# Shaping a nanobody against a Myb/SANT-like domain

The surface this nanobody covers has two parts: a stretch rich in lysine and arginine that leads to a histidine and a glutamate, and a helix end whose following loop exposes a valine and free backbone groups. It belongs to myb/SANT-like DNA-binding domain-containing protein 1 from Tephritidae.

Target: MDAGKEKRKKRSQWHKEEVDLLLDLWEEKLPQLRGCKRNSHVYADMAVEMATRGFVFSANEIQVKIHNLTNKYRDEKKIVGPSGGTPSAWGHYNKVHQILGATSPLTWKQ

Starting nanobody: EVQLVESGGGLVQAGGSLRLSCVASGINIRDNQLAWYRQPPGNERDWVATIYETRTYYADSVKGRFTVSRDNAKNTLYLQMNSLEPEDTATYYCWDRDNNIWGQGTLVTVSS

Co-folded model of the target and the binder:
Amino acid sequence: MDAGKEKRKKRSQWHKEEVDLLLDLWEEKLPQLRGCKRNSHVYADMAVEMATRGFVFSANEIQVKIHNLTNKYRDEKKIVGPSGGTPSAWGHYNKVHQILGATSPLTWKQ
Amino acid sequence: EVQLVESGGGLVQAGGSLRLSCVASGINIRDNQLAWYRQPPGNERDWVATIYETRTYYADSVKGRFTVSRDNAKNTLYLQMNSLEPEDTATYYCWDRDNNIWGQGTLVTVSS
């Protein structure tokens, strides 16, 4: 913890192209991320792949971004609703829904 | 006014070397993620190299031949290009990723 610093340079704003690539990689790596194993190496692999396209992020920055996208999706999903009530204004909603929405609790509804 | 200005481009024979500079004004590039891209004639812009903090990253096509560096005191990003090949012919752009500012480019032509 760096309590004396006036400015923090972490959590740079992600550009659209960076998020687009991250979402593709997230979808590809999802089976590995859902395993019971430690998954820190999966985020490191994603960081390496991002860097081959000129987008440099640490594994931790990627993990944090995915966490934030997950939270954003969950909030947007409340607005959209199970039957697609209000369309989301968030441009990544459909792609993140494709990644996270496959385990819909609708299969439990009895 | 915020600007990045590239210089150092020109005509060079294959096997030669050039050093590009990118001078920032109106912003401080210290510890920012900075990159070089290039756009060959008639092609899309390709990533070349990135420096972030003290770490450097290179496209496979330039690894071992190009070196990216910066001088925070001079607010300047550099690209040392050695063993140049005709395929390195392009307009080279610097990019400050954290401020999302591009330079206007400097042309490098490598003749065979």

All structures and binding effects here are computed, so however plausible they seem, they remain unmeasured predictions. Numbering is sequential along each chain and follows no antibody scheme.

At the start, binder Gln33 (CDR1), Tyr52 and Tyr57 (CDR2) surround target Val56, while framework Trp47 lies against target Thr52, Arg53 and Gly54. In CDR3, Trp95, Arg97 and Asn100 meet target His15. Every substitution is made in the binder, starting from the best design so far.

## Trial 1: Gln33→Val/Tyr52→Met

Both original residues rest against target Val56, and Gln33 also hydrogen-bonds to its backbone. Predicted binding is much weaker than at the start, and no reliable pose emerges. Valine's side chain cannot make that hydrogen bond, a plausible cost, though losing the tyrosine ring may also matter.

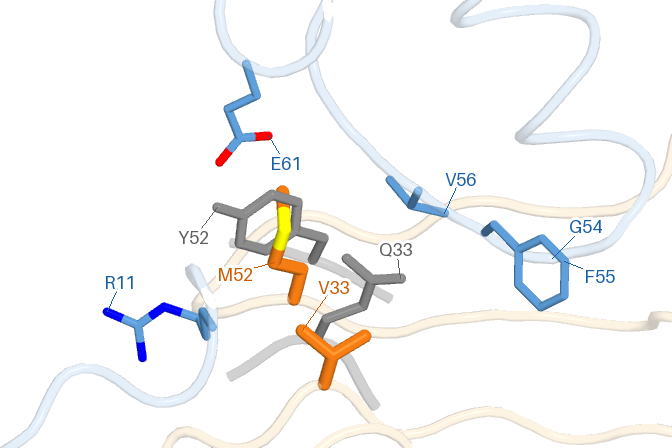
Gln33→Val/Tyr52→Met near target Arg11 and Val56, with old side chains gray, new ones orange and target residues blue. Throughout, dashed lines are the polar contacts of just the one model drawn; only those that persist from model to model count as bonds in the text.

## Trial 2: Gln33→Met/Asp98→Tyr

Gln33 bonds to the backbone of target Val56, whereas Asp98 in CDR3 has no steady partner. Owing to these substitutions, the modelled complex weakens sharply and its geometry becomes uncertain. Methionine approximates glutamine's length but lacks its amide, again suggesting a role for the hydrogen bond without isolating it.

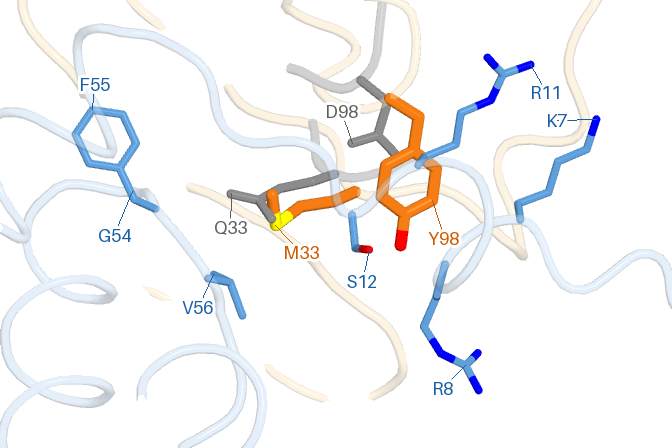
Gln33→Met/Asp98→Tyr with target Arg11 and Val56.

## Trial 3: Tyr57→Leu/Asn100→Asp

Tyr57 touches target Val56, and Asn100 touches target His15. Per the model, this pair probably enhances recognition, and both substitutions are carried forward.

Leu57 contacts target Ala51, Gly54 and Val56, while Asp100 stays against His15. Binder Thr50 gains a hydrogen bond to the target's Gly54 backbone, and binder Trp47 loses contact with target Thr52. The smaller leucine may let CDR2 settle closer, and aspartate may suit the basic surface nearby.

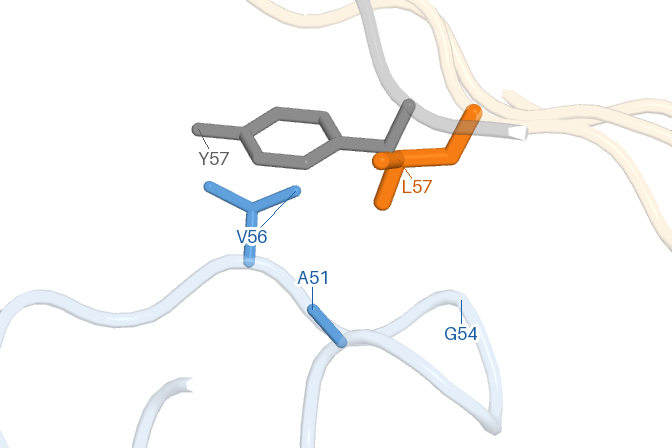
Tyr57→Leu beside target Ala51, Gly54 and Val56.

## Trial 4: Tyr52→Ile/Leu57→Arg/Asp100→Tyr

Tyr52 now contacts target Arg11 and Val56, Leu57 covers the Val56 loop, and Asp100 meets target His15. Computed binding falls far below the best design so far, with no dependable pose. Arginine adds positive charge while an acid disappears, which probably suits this basic target poorly.

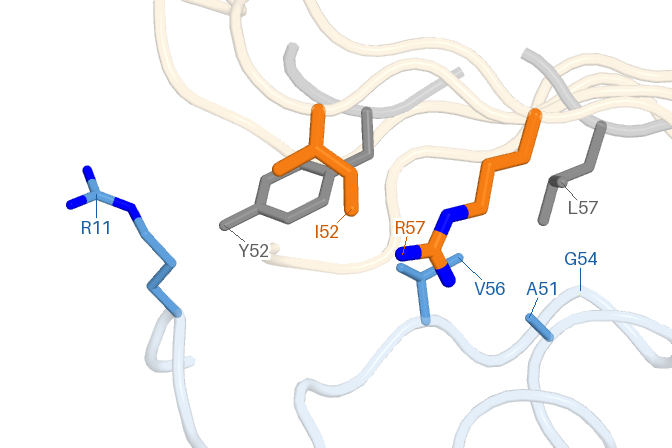
Tyr52→Ile/Leu57→Arg near target Arg11, Ala51 and Val56.

## Trial 5: Leu57→Tyr/Asp98→Asn/Asp100→Asn

Leu57 lies on the target's Val56 loop, Asp98 now forms a salt bridge with target Arg11, and Asp100 touches target His15. Owing to these changes, the predicted complex weakens.

Tyr57 reaches only Val56, Asn98 loses the salt bridge, and Asn100 keeps its contact. Binder Thr50 gives up its hydrogen bond as Trp47 regains target Thr52. This mirrors trial 3, suggesting that leucine, the acids or both are useful.

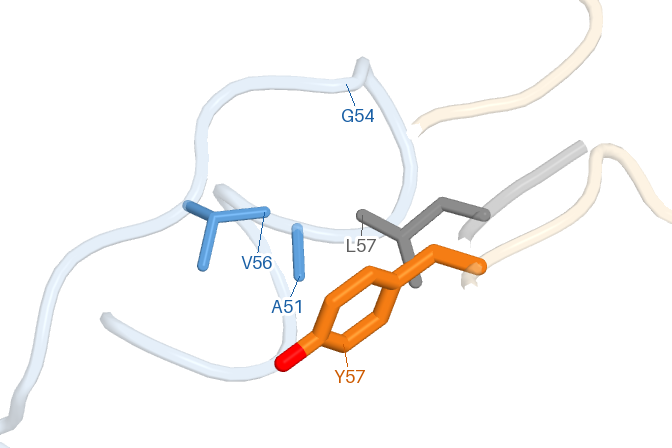
Leu57→Tyr beside target Ala51, Gly54 and Val56.

## Trial 6: Arg55→Gln/Arg97→Ser/Asp100→Tyr

Arg55 in CDR2 grazes target Ala51 and Val56, and Asp100 meets target His15. Arg97 hydrogen-bonds with target Gln13 and His15, lies against His15 and Phe57, and pairs with Glu18. The model suggests greatly impaired recognition and cannot place the binder reliably. Serine is too short to span arginine's network, a likely contributor.

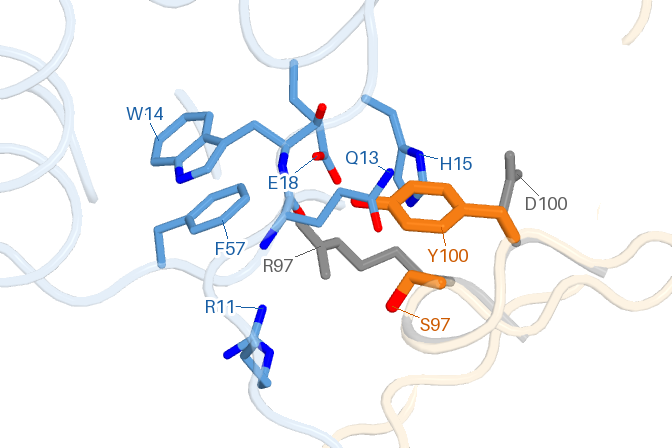
Arg97→Ser/Asp100→Tyr laid onto the earlier pose, near target His15, Glu18 and Phe57.

## Trial 7: Asp98→Asn/Asp100→Lys

These CDR3 acids contact target Arg11 and His15, respectively. The prediction is much weaker binding, without a trustworthy pose. Removing two negative charges and adding a positive one probably sets CDR3 against the target's lysines and arginines.

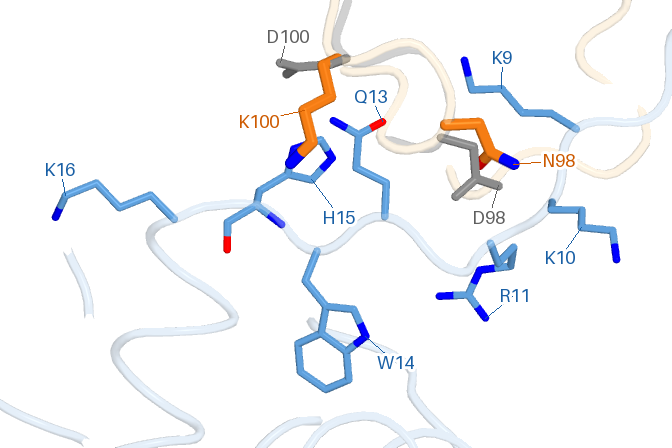
Asp98→Asn/Asp100→Lys laid onto the earlier pose, near target Arg11, His15 and Lys16.

## Trial 8: Tyr52→Leu/Arg55→Lys/Asp98→Lys

Tyr52 leans on target Arg11 and Val56, Arg55 skims the surface, and Asp98 pairs with Arg11. With these substitutions, the modelled complex weakens greatly and its contacts are unresolved. Lysine at 98 could turn attraction into repulsion, while leucine may not replace the ring's broad face.

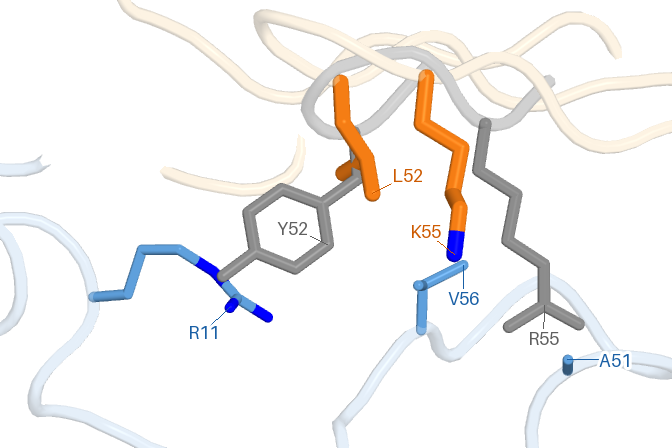
Tyr52→Leu/Arg55→Lys near target Arg11, Ala51 and Val56.

## Trial 9: Tyr52→Val/Leu57→Ser/Asp100→Lys

Tyr52 and Leu57 both cover target Val56, and Asp100 adjoins target His15. Per the model, recognition probably suffers severely, and no clear pose remains. Two smaller side chains may leave Val56 exposed, compounding the charge reversal in CDR3.

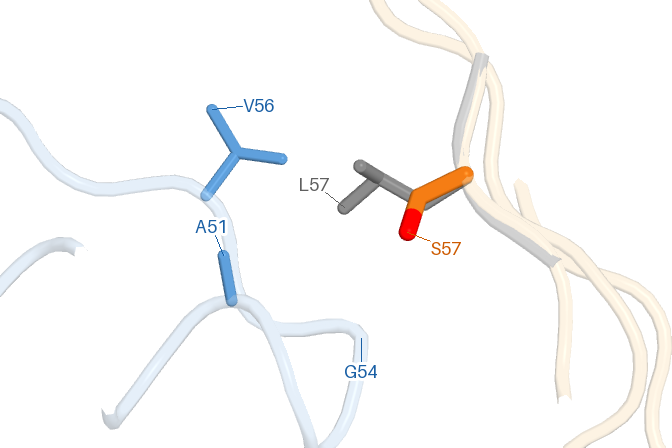
Leu57→Ser laid onto the earlier pose, beside target Ala51, Gly54 and Val56.

## Trial 10: Asp98→Asn/Asn99→Leu

Asp98 bridges to target Arg11, and its neighbor Asn99 brushes target Lys9. Predicted binding drops steeply, leaving the arrangement uncertain. Losing a charge and putting a hydrophobic side chain beside a polar surface could each be responsible.

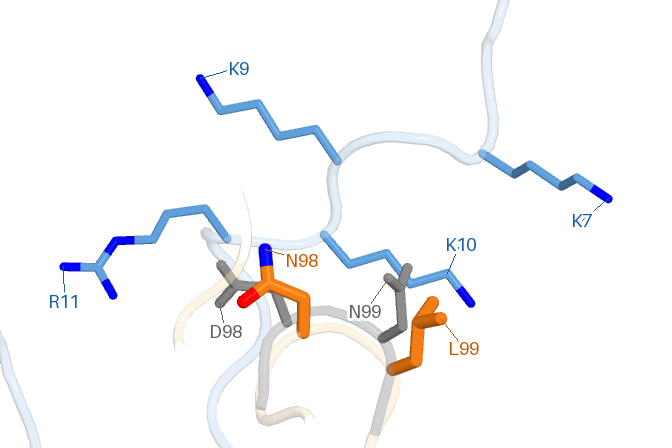
Asp98→Asn/Asn99→Leu near target Lys9, Lys10 and Arg11.

## Trial 11: Thr50→His/Tyr52→Trp

In CDR2, Thr50 bonds to the backbone of target Gly54, and Tyr52 contacts target Arg11 and Val56. Owing to this pair, the computed complex becomes far weaker and lacks a reliable pose. Both replacements are larger, so crowding against the target loop is plausible.

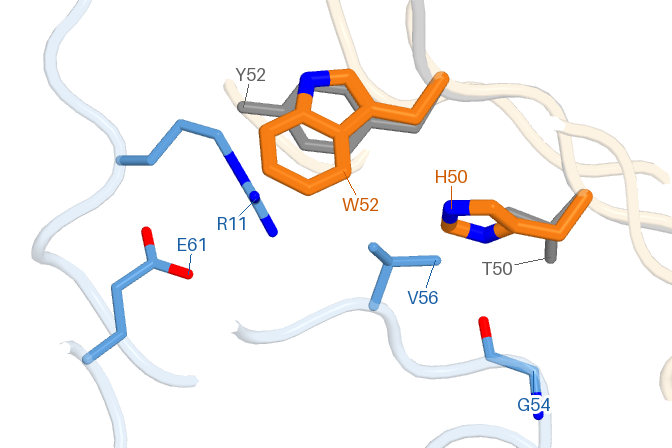
Thr50→His/Tyr52→Trp laid onto the earlier pose, near target Arg11, Gly54 and Val56.

## Trial 12: Asn28→Thr/Asn32→Asp/Arg55→Ser

Neither CDR1 asparagine has a steady partner, and Arg55 only grazes target Ala51 and Val56. The model indicates that recognition probably improves, and all three substitutions are kept.

None of the new residues makes a lasting contact. Binder Arg97 gains a hydrogen bond to the backbone of target Arg11, while Asp98 loses its salt bridge. These contacts do not clearly explain the gain, but a more negative binder may complement the target better.

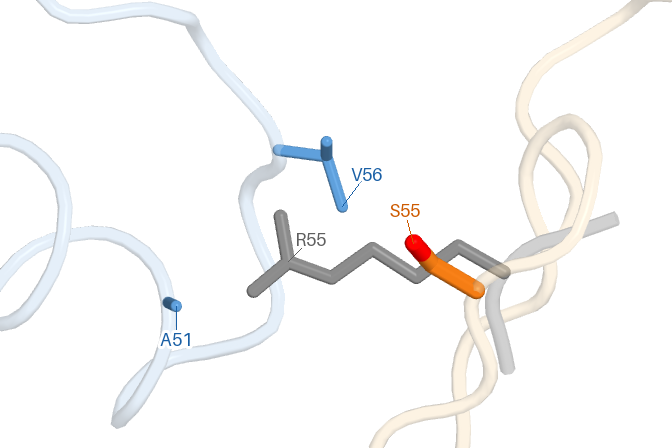
Arg55→Ser beside target Ala51 and Val56.

## Trial 13: Arg30→Glu/Asp31→Gly/Leu57→His

Arg30 and Asp31 in CDR1 have no steady contacts at this stage, while Leu57 touches target Ala51, Gly54 and Val56. Predicted binding improves on the best design so far, and all three are carried forward.

Glu30 makes a backbone hydrogen bond with target Lys7, which Gly31 lightly touches. His57 retains the Ala51 and Val56 contacts. Glycine's flexibility and the charge reversal at 30 may help CDR1 approach the basic stretch.

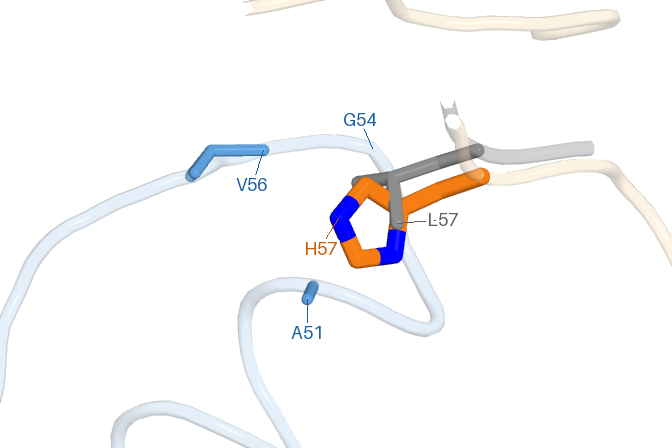
Leu57→His beside target Ala51, Gly54 and Val56.

## Trial 14: Asp32→Gln/Arg97→Gly

Asp32 now forms a salt bridge with target Lys7, and Arg97 engages target Arg11, Gln13, His15, Glu18 and Phe57. Owing to these substitutions, the predicted complex weakens drastically, with no settled pose. Neither replacement can form a salt bridge, and glycine presumably forfeits arginine's packing too.

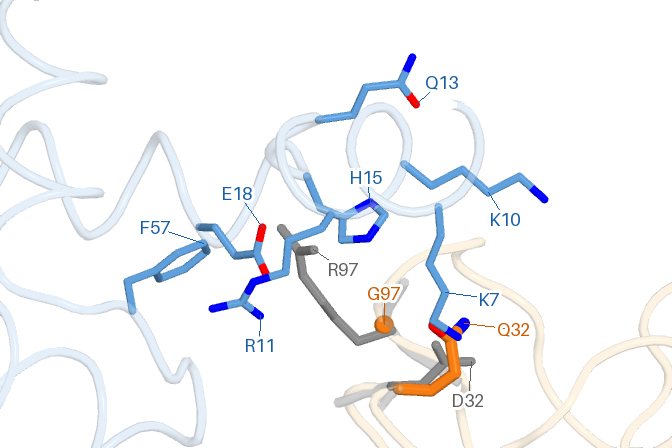
Asp32→Gln/Arg97→Gly laid onto the earlier pose, near target Lys7, His15 and Glu18.

## Trial 15: Tyr52→Val/Asn99→Tyr

Tyr52 rests on target Arg11 and Val56, and Asn99 now hydrogen-bonds to target Lys10. Per the model, recognition is probably much poorer, and new contacts cannot be assigned. Valine may be too short to reach both partners, and tyrosine too long to preserve asparagine's bond.

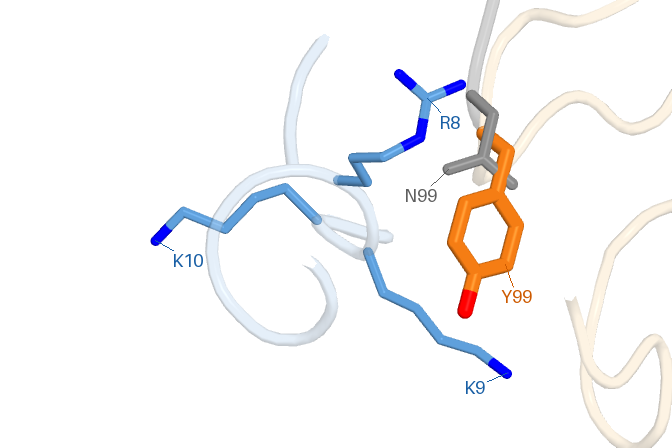
Asn99→Tyr near target Arg8, Lys9 and Lys10.

## Trial 16: Gly31→Trp/Ser55→Phe/Asn99→Trp

Gly31 and Ser55 lightly touch target Lys7 and Val56, respectively, while Asn99 bonds to target Lys10. Computed binding is far weaker, and the binder's placement is unclear. Three bulky aromatics may crowd the rim of the interface and sacrifice a polar contact.

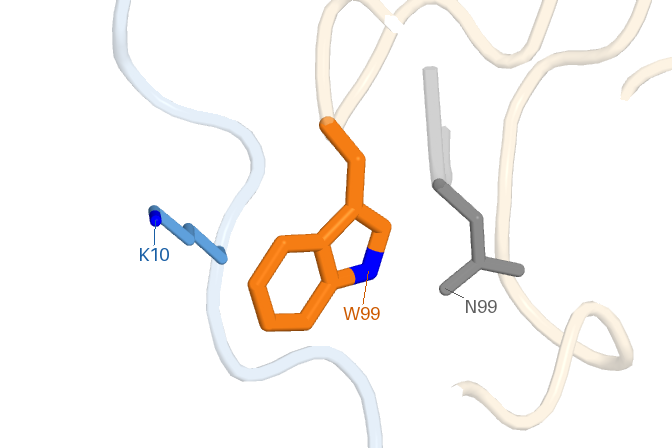
Asn99→Trp beside target Lys10.

## Trial 17: Thr28→Asp/Tyr52→Asp/Arg97→Gln

Thr28 brushes target Lys7, Tyr52 covers target Arg11 and Val56, and Arg97 holds its network around target His15 and Glu18. With these changes, the modelled complex weakens greatly and yields no dependable pose. Extra negative charge apparently cannot compensate for lost packing and specific pairing.

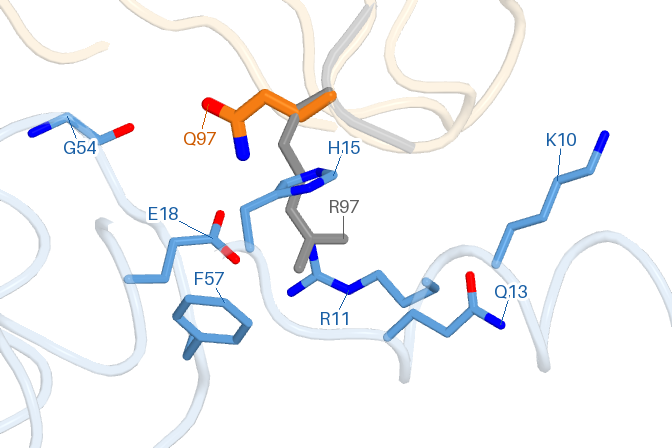
Arg97→Gln laid onto the earlier pose, near target His15, Glu18 and Phe57.

## What this target wants from a binder

The best design comes from trial 13 and carries Asn28→Thr/Arg30→Glu/Asp31→Gly/Asn32→Asp/Arg55→Ser/Tyr57→His/Asn100→Asp. Its predicted binding is far better than the starting design's, although confidence in the interface is only moderate.

Final nanobody: EVQLVESGGGLVQAGGSLRLSCVASGITIEGDQLAWYRQPPGNERDWVATIYETSTHYADSVKGRFTVSRDNAKNTLYLQMNSLEPEDTATYYCWDRDNDIWGQGTLVTVSS

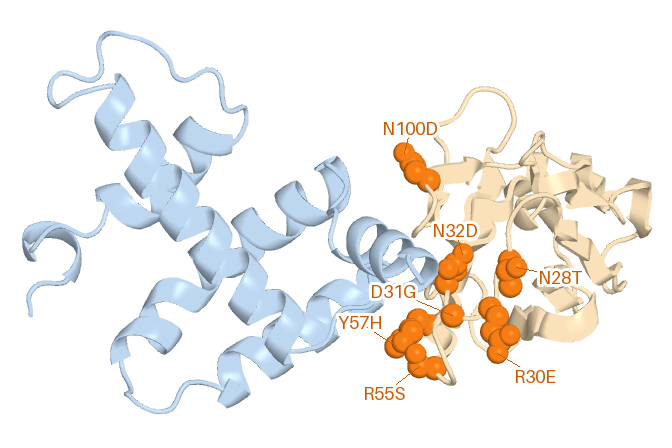
The final complex, with the target pale blue, the binder pale orange and side chains that differ from the start as orange spheres.

At the target's Gly54–Val56 loop, the predictions favor binder Gln33 and Thr50 for hydrogen bonds to the backbone, with Trp47, Tyr52 and a medium-sized histidine or leucine at 57 for packing. Around target His15 and Glu18, they favor a long, positively charged Arg97, accompanied by Trp95 and Asp100. Facing target Lys7, Lys10 and Arg11, they favor acidic or small polar binder residues: Glu30, Asp32, Asp98 and Asn99.

They disfavor lysine at binder positions 98 and 100, hydrophobic replacements at 33 and 99, and giving up Tyr52 or Arg97. Because every trial combines substitutions, each of these preferences is an inference.